Scientist: The target is a VOC family protein from Cupriavidus: MFYGVLHSVFKITLSGGKMFKQTSMRFTHLGIYVRDLRTMVEFYTREFGLLVTDEGIGSTGPRGAFLTGDPAEHHQLVFVEGRDETSKPTTNQISFLIEDLAALRTYAKHCVEDGIPVLLTKNHGNAWSIYIKDPDGNTVEVYCHSPWYIPQPCGKPLDLSASESEILEQTEVLVRATPGWMTREEWLLSMKERLK

The starting nanobody, numbered sequentially along its chain, is: QVQLVESGGGLVQAGGSLRLSCAASGSSFPINQLGWYRQAPGKQREVVATSFLGGFTYYADSVKGRFTISRDNDKNTVDLQMNNLKPEDTADYYCRAVIYDDSGRRYNYWGQGTQVTVSS

Predicted complex (target, then binder):
């Protein structure tokens, strides 16, 4: 079986010349429609530490706000009023990286104390995640990386009230039982080569 | 108007057990969190255990393995089975409900509390 062999199957032999798919593009931000701009801005600034960089109304447009947690980007997230009251969210989830497992466990306690609506917590093997709802009912993930990689999808039960050592031990058992596992360091190295 | 009524508190010897119950009434919306906090004299109120609407639970480190929370969504009740009680568990125990309305506004409701005293 050819783990990582997709390089040979999907490897495009593009050499010199001007090709659009050789352009280095990076995802930087997205915008979503919201029902109540003030409520959504308050939630995302409070919960995720985002800064509102600008806000305003175009001469004929709806109100909007620009939010970031990255000083290099004026915004990572844009909220624009006008979400249809009856429509389902078109965004499956929005995700925020938190520093480490200790911080994630602290955030779980915060969700309990502050009444944040937690949907579920998952052990992905690659990451540990808590899923919450924002005021508009969108799913928001707060996650951190584990020391490992395993093939995805994977989602096992996670108890964030357990100790860090217990969570690490349970994750290692899951990982070592999953064919194709590696350390996160090995995974990152392989991804640097594949994205070149 | 949401009301929370606790019951089951009392005096128990160390090593004993108690079961607390909280009944919630009057909510027009699903209760997202339904759980238990406690406050010992001179201390701040702290979480003991809570149950989320989706069935996920959270326990404080000090009670994990000894306390079990269970929730009945049909009756809007939450129970706390407290085993192997210690004098340090002596406190007023409060039921808490967290509710979101359809505008996303958060509401917190507290019961009046039930006293648990664990004698040594």
């Amino acid at each position: 079986m050819f783990y990582g062999v997709l390089h040979s199957v999907f490897k495009i032999t593009l050499s010199g010349g001007k090709m659009f798919k050789q352009t280095s593009m990076r995802f930087t931000h997205l915008g979503i429609y919201v029902r109540d701009l003030r409520t959504m801005v308050e939630f995302y600034t409070r919960e995720f530490g985002l800064l509102v960089t600008d806000e305003g109304i175009g001469s004929t447009g709806p109100r909007g706000a620009f939010l970031t947690g990255d000083p290099a980007e004026h915004h990572q997230l844009v909220f624009v009023e006008g979400r249809d009251e009856t429509s389902k969210p078109t965004t499956n989830q929005i995700s925020f990286l938190i520093e480490d497992l200790a911080a994630l466990r602290t955030y779980a306690k915060h969700c309990v104390e502050d009444g944040i609506p937690v949907l579920l917590t998952k052990n992905h093997g690659n990451a540990w995640s808590i899923y919450i709802k924002d005021p508009d009912g969108n799913t928001v993930e707060v996650y951190c990386h584990s020391p490992w990689y395993i093939p995805q999808p994977c989602g096992k039960p996670l108890d964030l009230s357990a100790s860090e050592s217990e969570i690490l031990e349970q994750t290692e058992v899951l990982v070592r039982a999953t064919p194709g596992w590696m350390t996160r360091e090995e995974w990152l190295l392989s991804m640097k080569e594949r994205l070149k | 108007q949401v009301q929370l009524v606790e019951s089951g508190g009392g005096l128990v010897q160390a090593g004993g057990s108690l079961r607390l119950s909280c009944a919630a009434s009057g909510s027009s919306f699903p209760i997202n969190q339904l759980g238990w906090y406690r406050q010992a004299p001179g201390k701040q109120r702290e979480v003991v255990a809570t149950s989320f609407l989706g069935g996920f639970t959270y326990y404080a480190d000090s009670v994990k393995g000894r306390f079990t929370i269970s929730r009945d969504n049909d009756k809007n009740t939450v129970d706390l089975q407290m085993n192997n009680l210690k004098p340090e568990d002596t406190a007023d125990y409060y039921c808490r409900a967290v509710i979101y309305d359809d505008s996303g506004r958060r509401y917190n409701y507290w019961g009046q509390g039930t006293q648990v005293t664990v004698s040594s």

Colleague: All the structures and binding effects here are computed, not measured in a laboratory.

Scientist: The first step combines Asn32Phe, Arg96Asn and Tyr100Asn in the nanobody. What happens?

Colleague: Asn32 in CDR1 rests on the target's Pro117. In CDR3, Arg96 hydrogen-bonds to the target backbone at Val112 and Glu113, while Tyr100 bonds to it at Gly115 and covers Gly115 and Pro117. The variant ranks lower than the start, which remains our reference, the best design so far. It has no reliable pose. Losing those backbone bonds may matter, but no single mutation can be blamed.

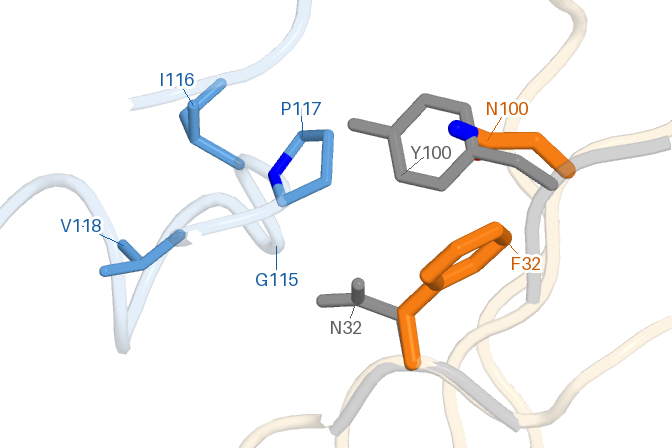
Tyr100Asn and Asn32Phe are overlaid on the earlier pose, with old side chains gray, new ones orange and target residues Gly115 to Val118 blue. Each close-up shows one of several predicted models, with close polar atoms joined by dashes; some don't hold up in repeat predictions, and the text doesn't count them.

Scientist: What about Gln33Val?

Colleague: Gln33 in CDR1 touches the target's Val112 and hydrogen-bonds to its backbone at Cys111 and Ile116. Predicted binding is much weaker, and the binder's placement becomes uncertain. Valine's short, nonpolar side chain cannot make those bonds, which probably anchor the loop.

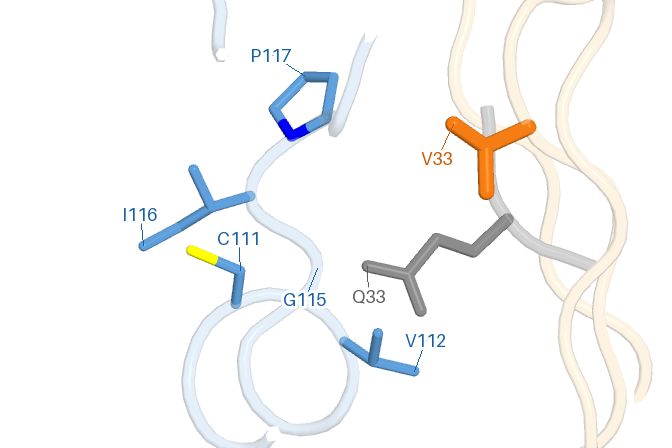
Gln33Val is shown with target Cys111, Val112 and Ile116.

Scientist: And Tyr59Ile, Tyr100Arg and Ser103Tyr together?

Colleague: Tyr59 in CDR2 grazes the target's Ser161, Ser103 in CDR3 grazes its Pro135, and Tyr100 holds its Gly115 and Pro117. This scores below the reference, with no dependable pose. Tyr100 has the most contact to lose, so it is the likeliest cause, though it isn't isolated.

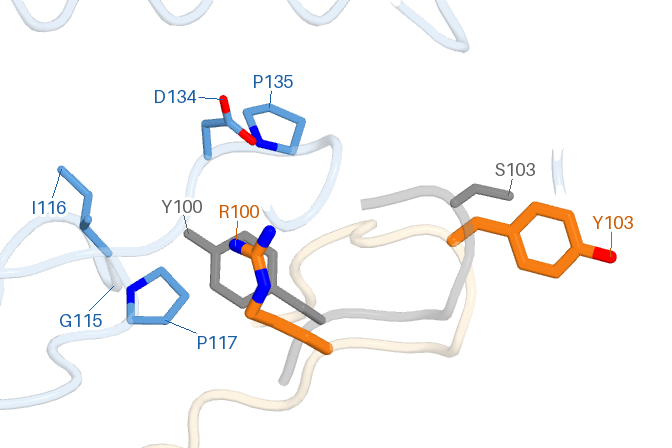
Tyr100Arg and Ser103Tyr appear with target Gly115, Pro117 and Pro135.

Scientist: What does Tyr59Asn do alone?

Colleague: It replaces the ring that brushes target Ser161. Predicted binding is essentially unchanged, so the reference stays. Asn59 hydrogen-bonds to Ser161 through its own backbone, and the ring seems dispensable.

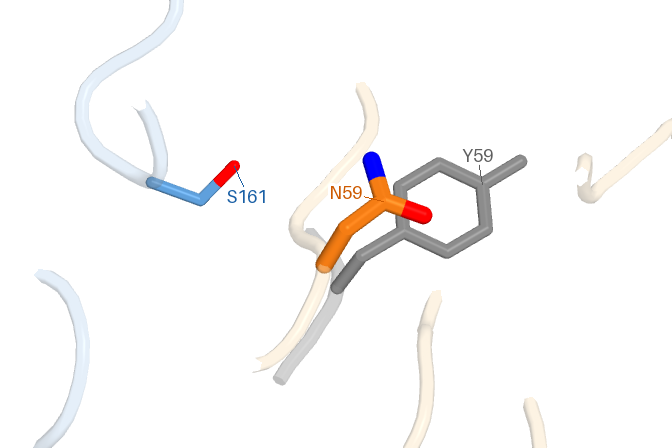
Tyr59Asn is shown beside target Ser161.

Scientist: How does Phe56Val fare?

Colleague: Phe56 in CDR2 lies against Leu119 and Leu120 on a target strand. The variant scores far above the reference and replaces it. Val56 contacts the target's Val118 and Leu120, and the binder's Gln33 gains a hydrogen bond to the backbone of target Val112. A smaller hydrophobic side chain may let the surfaces settle together better.

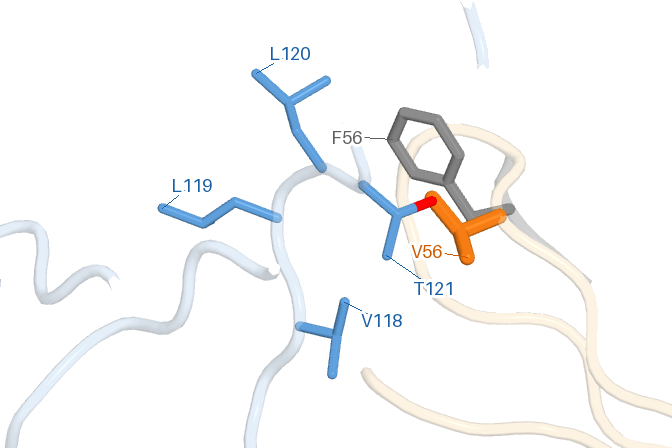
Phe56Val appears with target residues Val118 to Thr121.

Scientist: With Val56 in place, what about Phe52Tyr?

Colleague: Phe52 in CDR2 sits against the target's Val112 and Val118. Predicted binding is greatly reduced, and no trustworthy pose emerges. The added hydroxyl probably lacks room or a polar partner in this hydrophobic patch, so Phe52 stays.

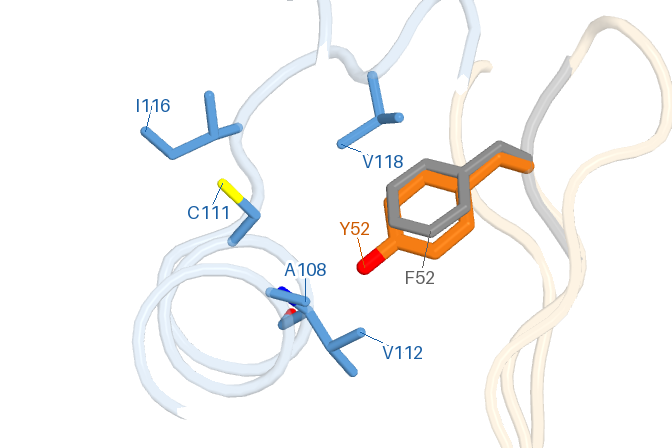
Phe52Tyr is overlaid on the earlier pose near target Ala108, Val112 and Val118.

Scientist: And Thr57Leu?

Colleague: Thr57 in CDR2 only skims target Asp159. The variant ranks about level and isn't kept. Leu57 makes just glancing contact with the target's Asp159 and Ser161, so its extra hydrophobic surface probably goes unused.

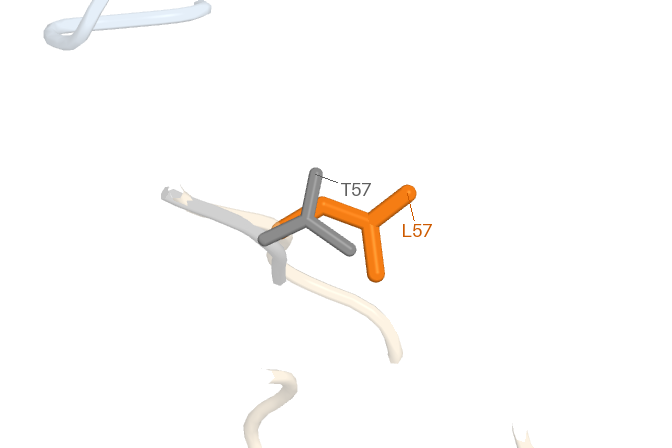
Thr57Leu is shown with no target residue close enough to draw.

Scientist: What happens with Asn32Glu?

Colleague: In the current reference, Asn32 makes only slight contact with target Pro117. Predicted binding is much stronger, and this becomes the reference. Glu32 rests against Pro117 and forms a salt bridge with the target's Lys133. Its greater reach and negative charge both plausibly help.

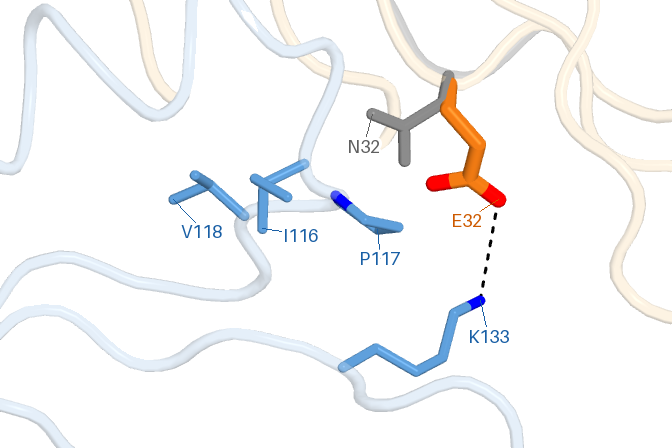
Asn32Glu appears with target Pro117 and Lys133.

Scientist: What about Asn108Asp?

Colleague: The binder's Asn108, in CDR3, has no lasting contact with the target. Predicted binding is about the same, and the mutation is left behind. Asp108 finds no steady partner either, which probably explains the result. The binder's Arg106 stops packing against target Asp114, at no apparent cost.

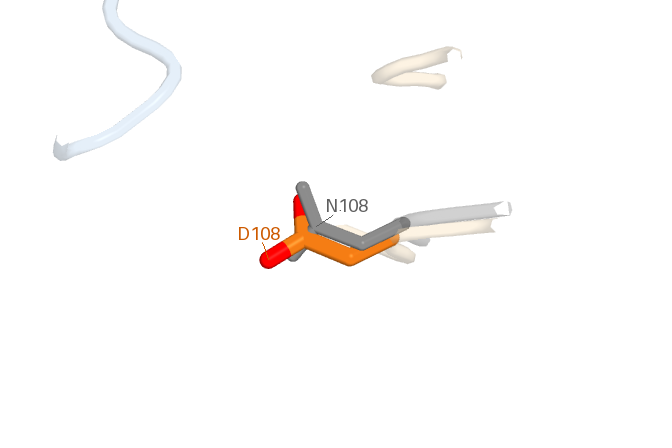
Asn108Asp is shown with no target residue near enough to include.

Scientist: The next step combines Gly54Ser, Gly104Phe and Arg106Lys. How does it rank?

Colleague: Neither Gly54 in CDR2 nor Gly104 in CDR3 touches the target consistently. Arg106 in CDR3 lies against the target's Asp114 and Gly115 and bonds to the Asp114 backbone, but sits near the target's similarly charged Arg46. The variant ranks higher, and all three mutations enter the reference.

Ser54 hydrogen-bonds to the target's Val118 backbone and touches its Leu119. Phe104 covers the target's Phe43, Pro117, Asp134 and Pro135. Lys106 keeps the backbone bond and Gly115 contact, adds a salt bridge to Asp114, and may ease repulsion from Arg46. Meanwhile, the binder's Glu32 loses its salt bridge. This step alone cannot say which mutation helps.

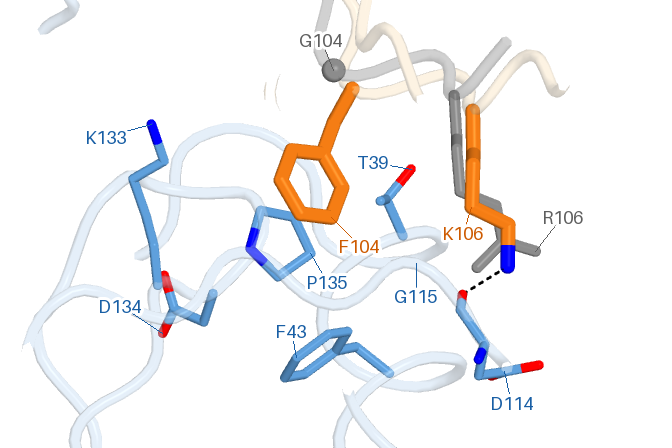
Arg106Lys and Gly104Phe appear with target Phe43, Asp114, Gly115 and Pro135.

Scientist: What does the reversal Phe104Gly do?

Colleague: It removes the ring from the target's Phe43, Pro117, Asp134 and Pro135. The variant scores about level, and the reference keeps Phe104. Gly104 makes no stable contact, the binder's Val47 picks up target Lys109, and its Tyr100 stops packing against target Gly115. Despite its contacts, the ring seems to add little, pointing to Ser54, Lys106 or both for the earlier gain.

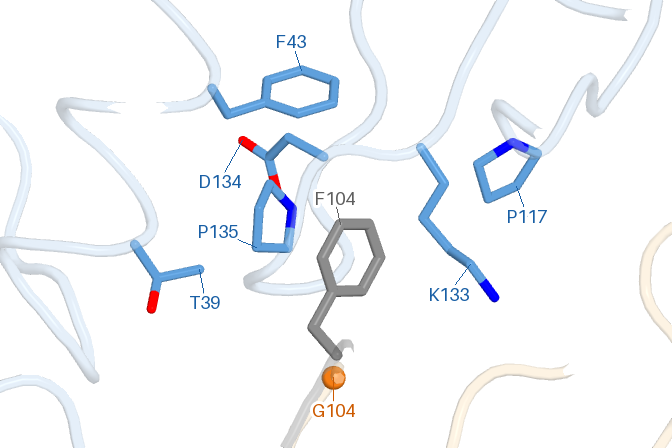
Phe104Gly is shown with target Phe43, Pro117, Asp134 and Pro135.

Scientist: And Phe104Tyr?

Colleague: This adds a hydroxyl to the ring on that same patch. Predicted binding is effectively unchanged, so Phe104 remains. Tyr104 touches the target's Thr39, Asp134 and Pro135. With glycine also tolerated, this position appears permissive.

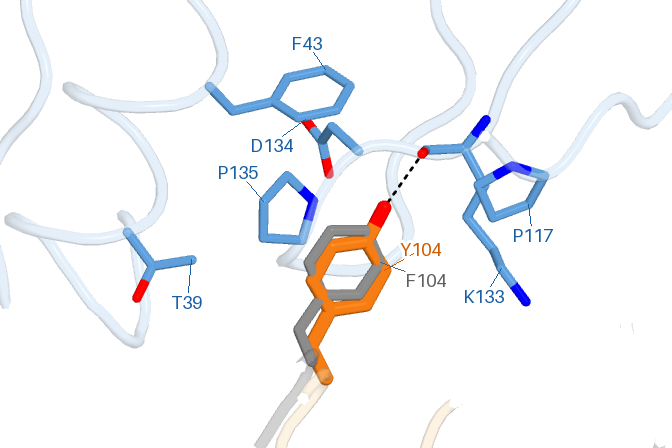
Phe104Tyr appears with target Thr39, Phe43, Asp134 and Pro135.

Scientist: How about Val98Leu?

Colleague: Val98 in CDR3 sits against Gly115 in a target loop. Predicted binding is reduced. Leu98 still touches Gly115, but the binder's Gln33 and Lys106 no longer pack there, and Gln33 loses its bond to the target's Ile116 backbone. The longer side chain probably crowds its neighbours.

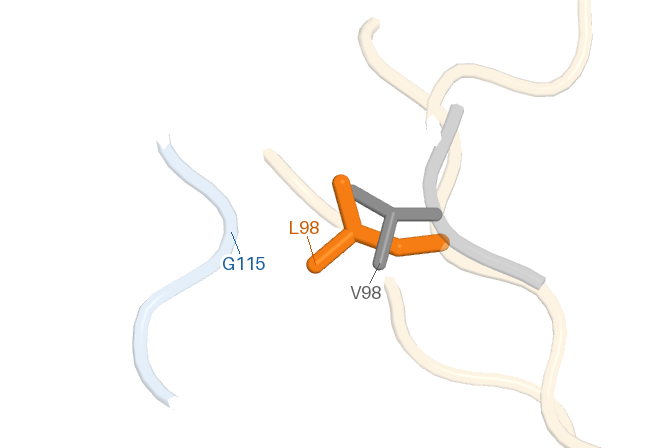
Val98Leu is shown beside target Gly115.

Scientist: And Val98Gln?

Colleague: Starting again from valine against target Gly115, this scores far below the reference. Gln98 keeps that contact, but Gln33 loses the same packing and backbone bond. Extra length again seems disruptive, and placing a polar amide in a snug spot may explain the larger penalty. Val98 stays.

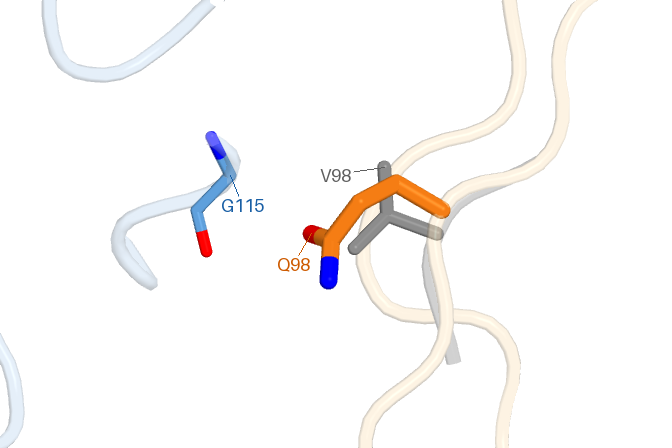
Val98Gln is shown beside target Gly115.

Scientist: What happens with Ser54Lys?

Colleague: Ser54 bonds to the target's Val118 backbone and touches its Leu119. The variant ranks about the same and isn't adopted. Lys54 keeps the Leu119 contact but loses the hydrogen bond, while the binder's Glu32 regains its salt bridge with target Lys133. These changes may offset each other, or both may be minor.

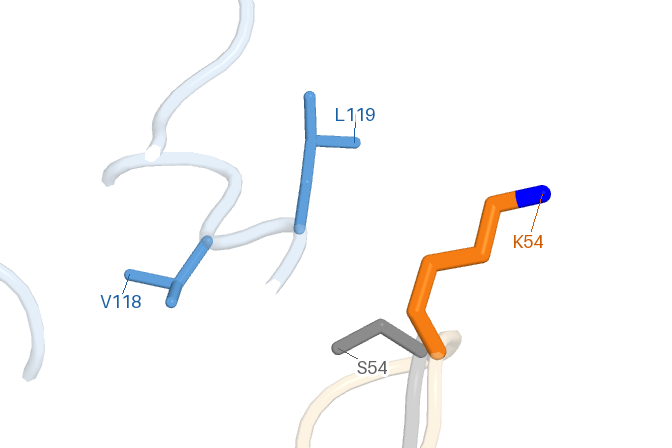
Ser54Lys appears with target Val118 and Leu119.

Scientist: Which design ranks highest overall?

Colleague: The one carrying Asn32Glu, Gly54Ser, Phe56Val, Gly104Phe and Arg106Lys. It scores far above the start, and its interface is confidently predicted. Its sequence is: QVQLVESGGGLVQAGGSLRLSCAASGSSFPIEQLGWYRQAPGKQREVVATSFLSGVTYYADSVKGRFTISRDNDKNTVDLQMNNLKPEDTADYYCRAVIYDDSFRKYNYWGQGTQVTVSS

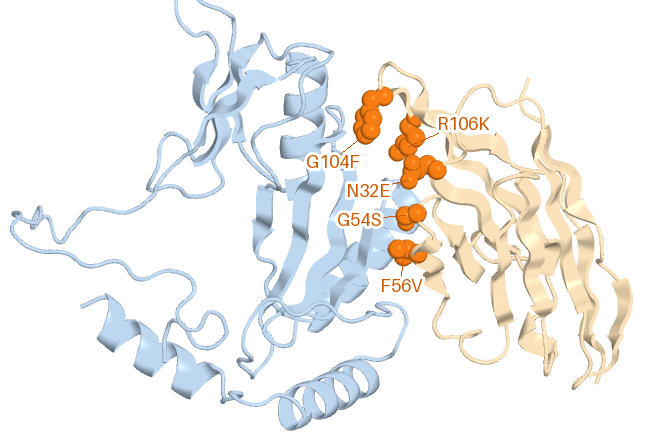
The final complex shows the target in pale blue and the binder in pale orange, with side chains that differ from the start as orange spheres.

Scientist: So what does this target want from a binder?

Colleague: The predictions favor hydrogen bonds to the target backbone from Cys111 to Ile116, supplied by the binder's Gln33, Arg96, Tyr100 and Lys106, with the clearest evidence for Gln33. Beside these, they favor closely fitted hydrophobic side chains: phenylalanine at binder position 52 and compact valines at 56 and 98. Glutamate is favored at 32, though its salt bridge comes and goes, while Ser54 and Lys106 are supported only as part of a combination.

The binder's Val47, Thr50 and Tyr58 also cover target Val112, and its Asp61 and Lys64 pair with target Arg105 and Asp159, but their importance is untested. Binder positions 57, 59, 104 and 108 tolerate the single mutations tried. The predictions argue against removing the amide at 33, adding a hydroxyl at 52, restoring the bulky ring at 56 or lengthening the side chain at 98.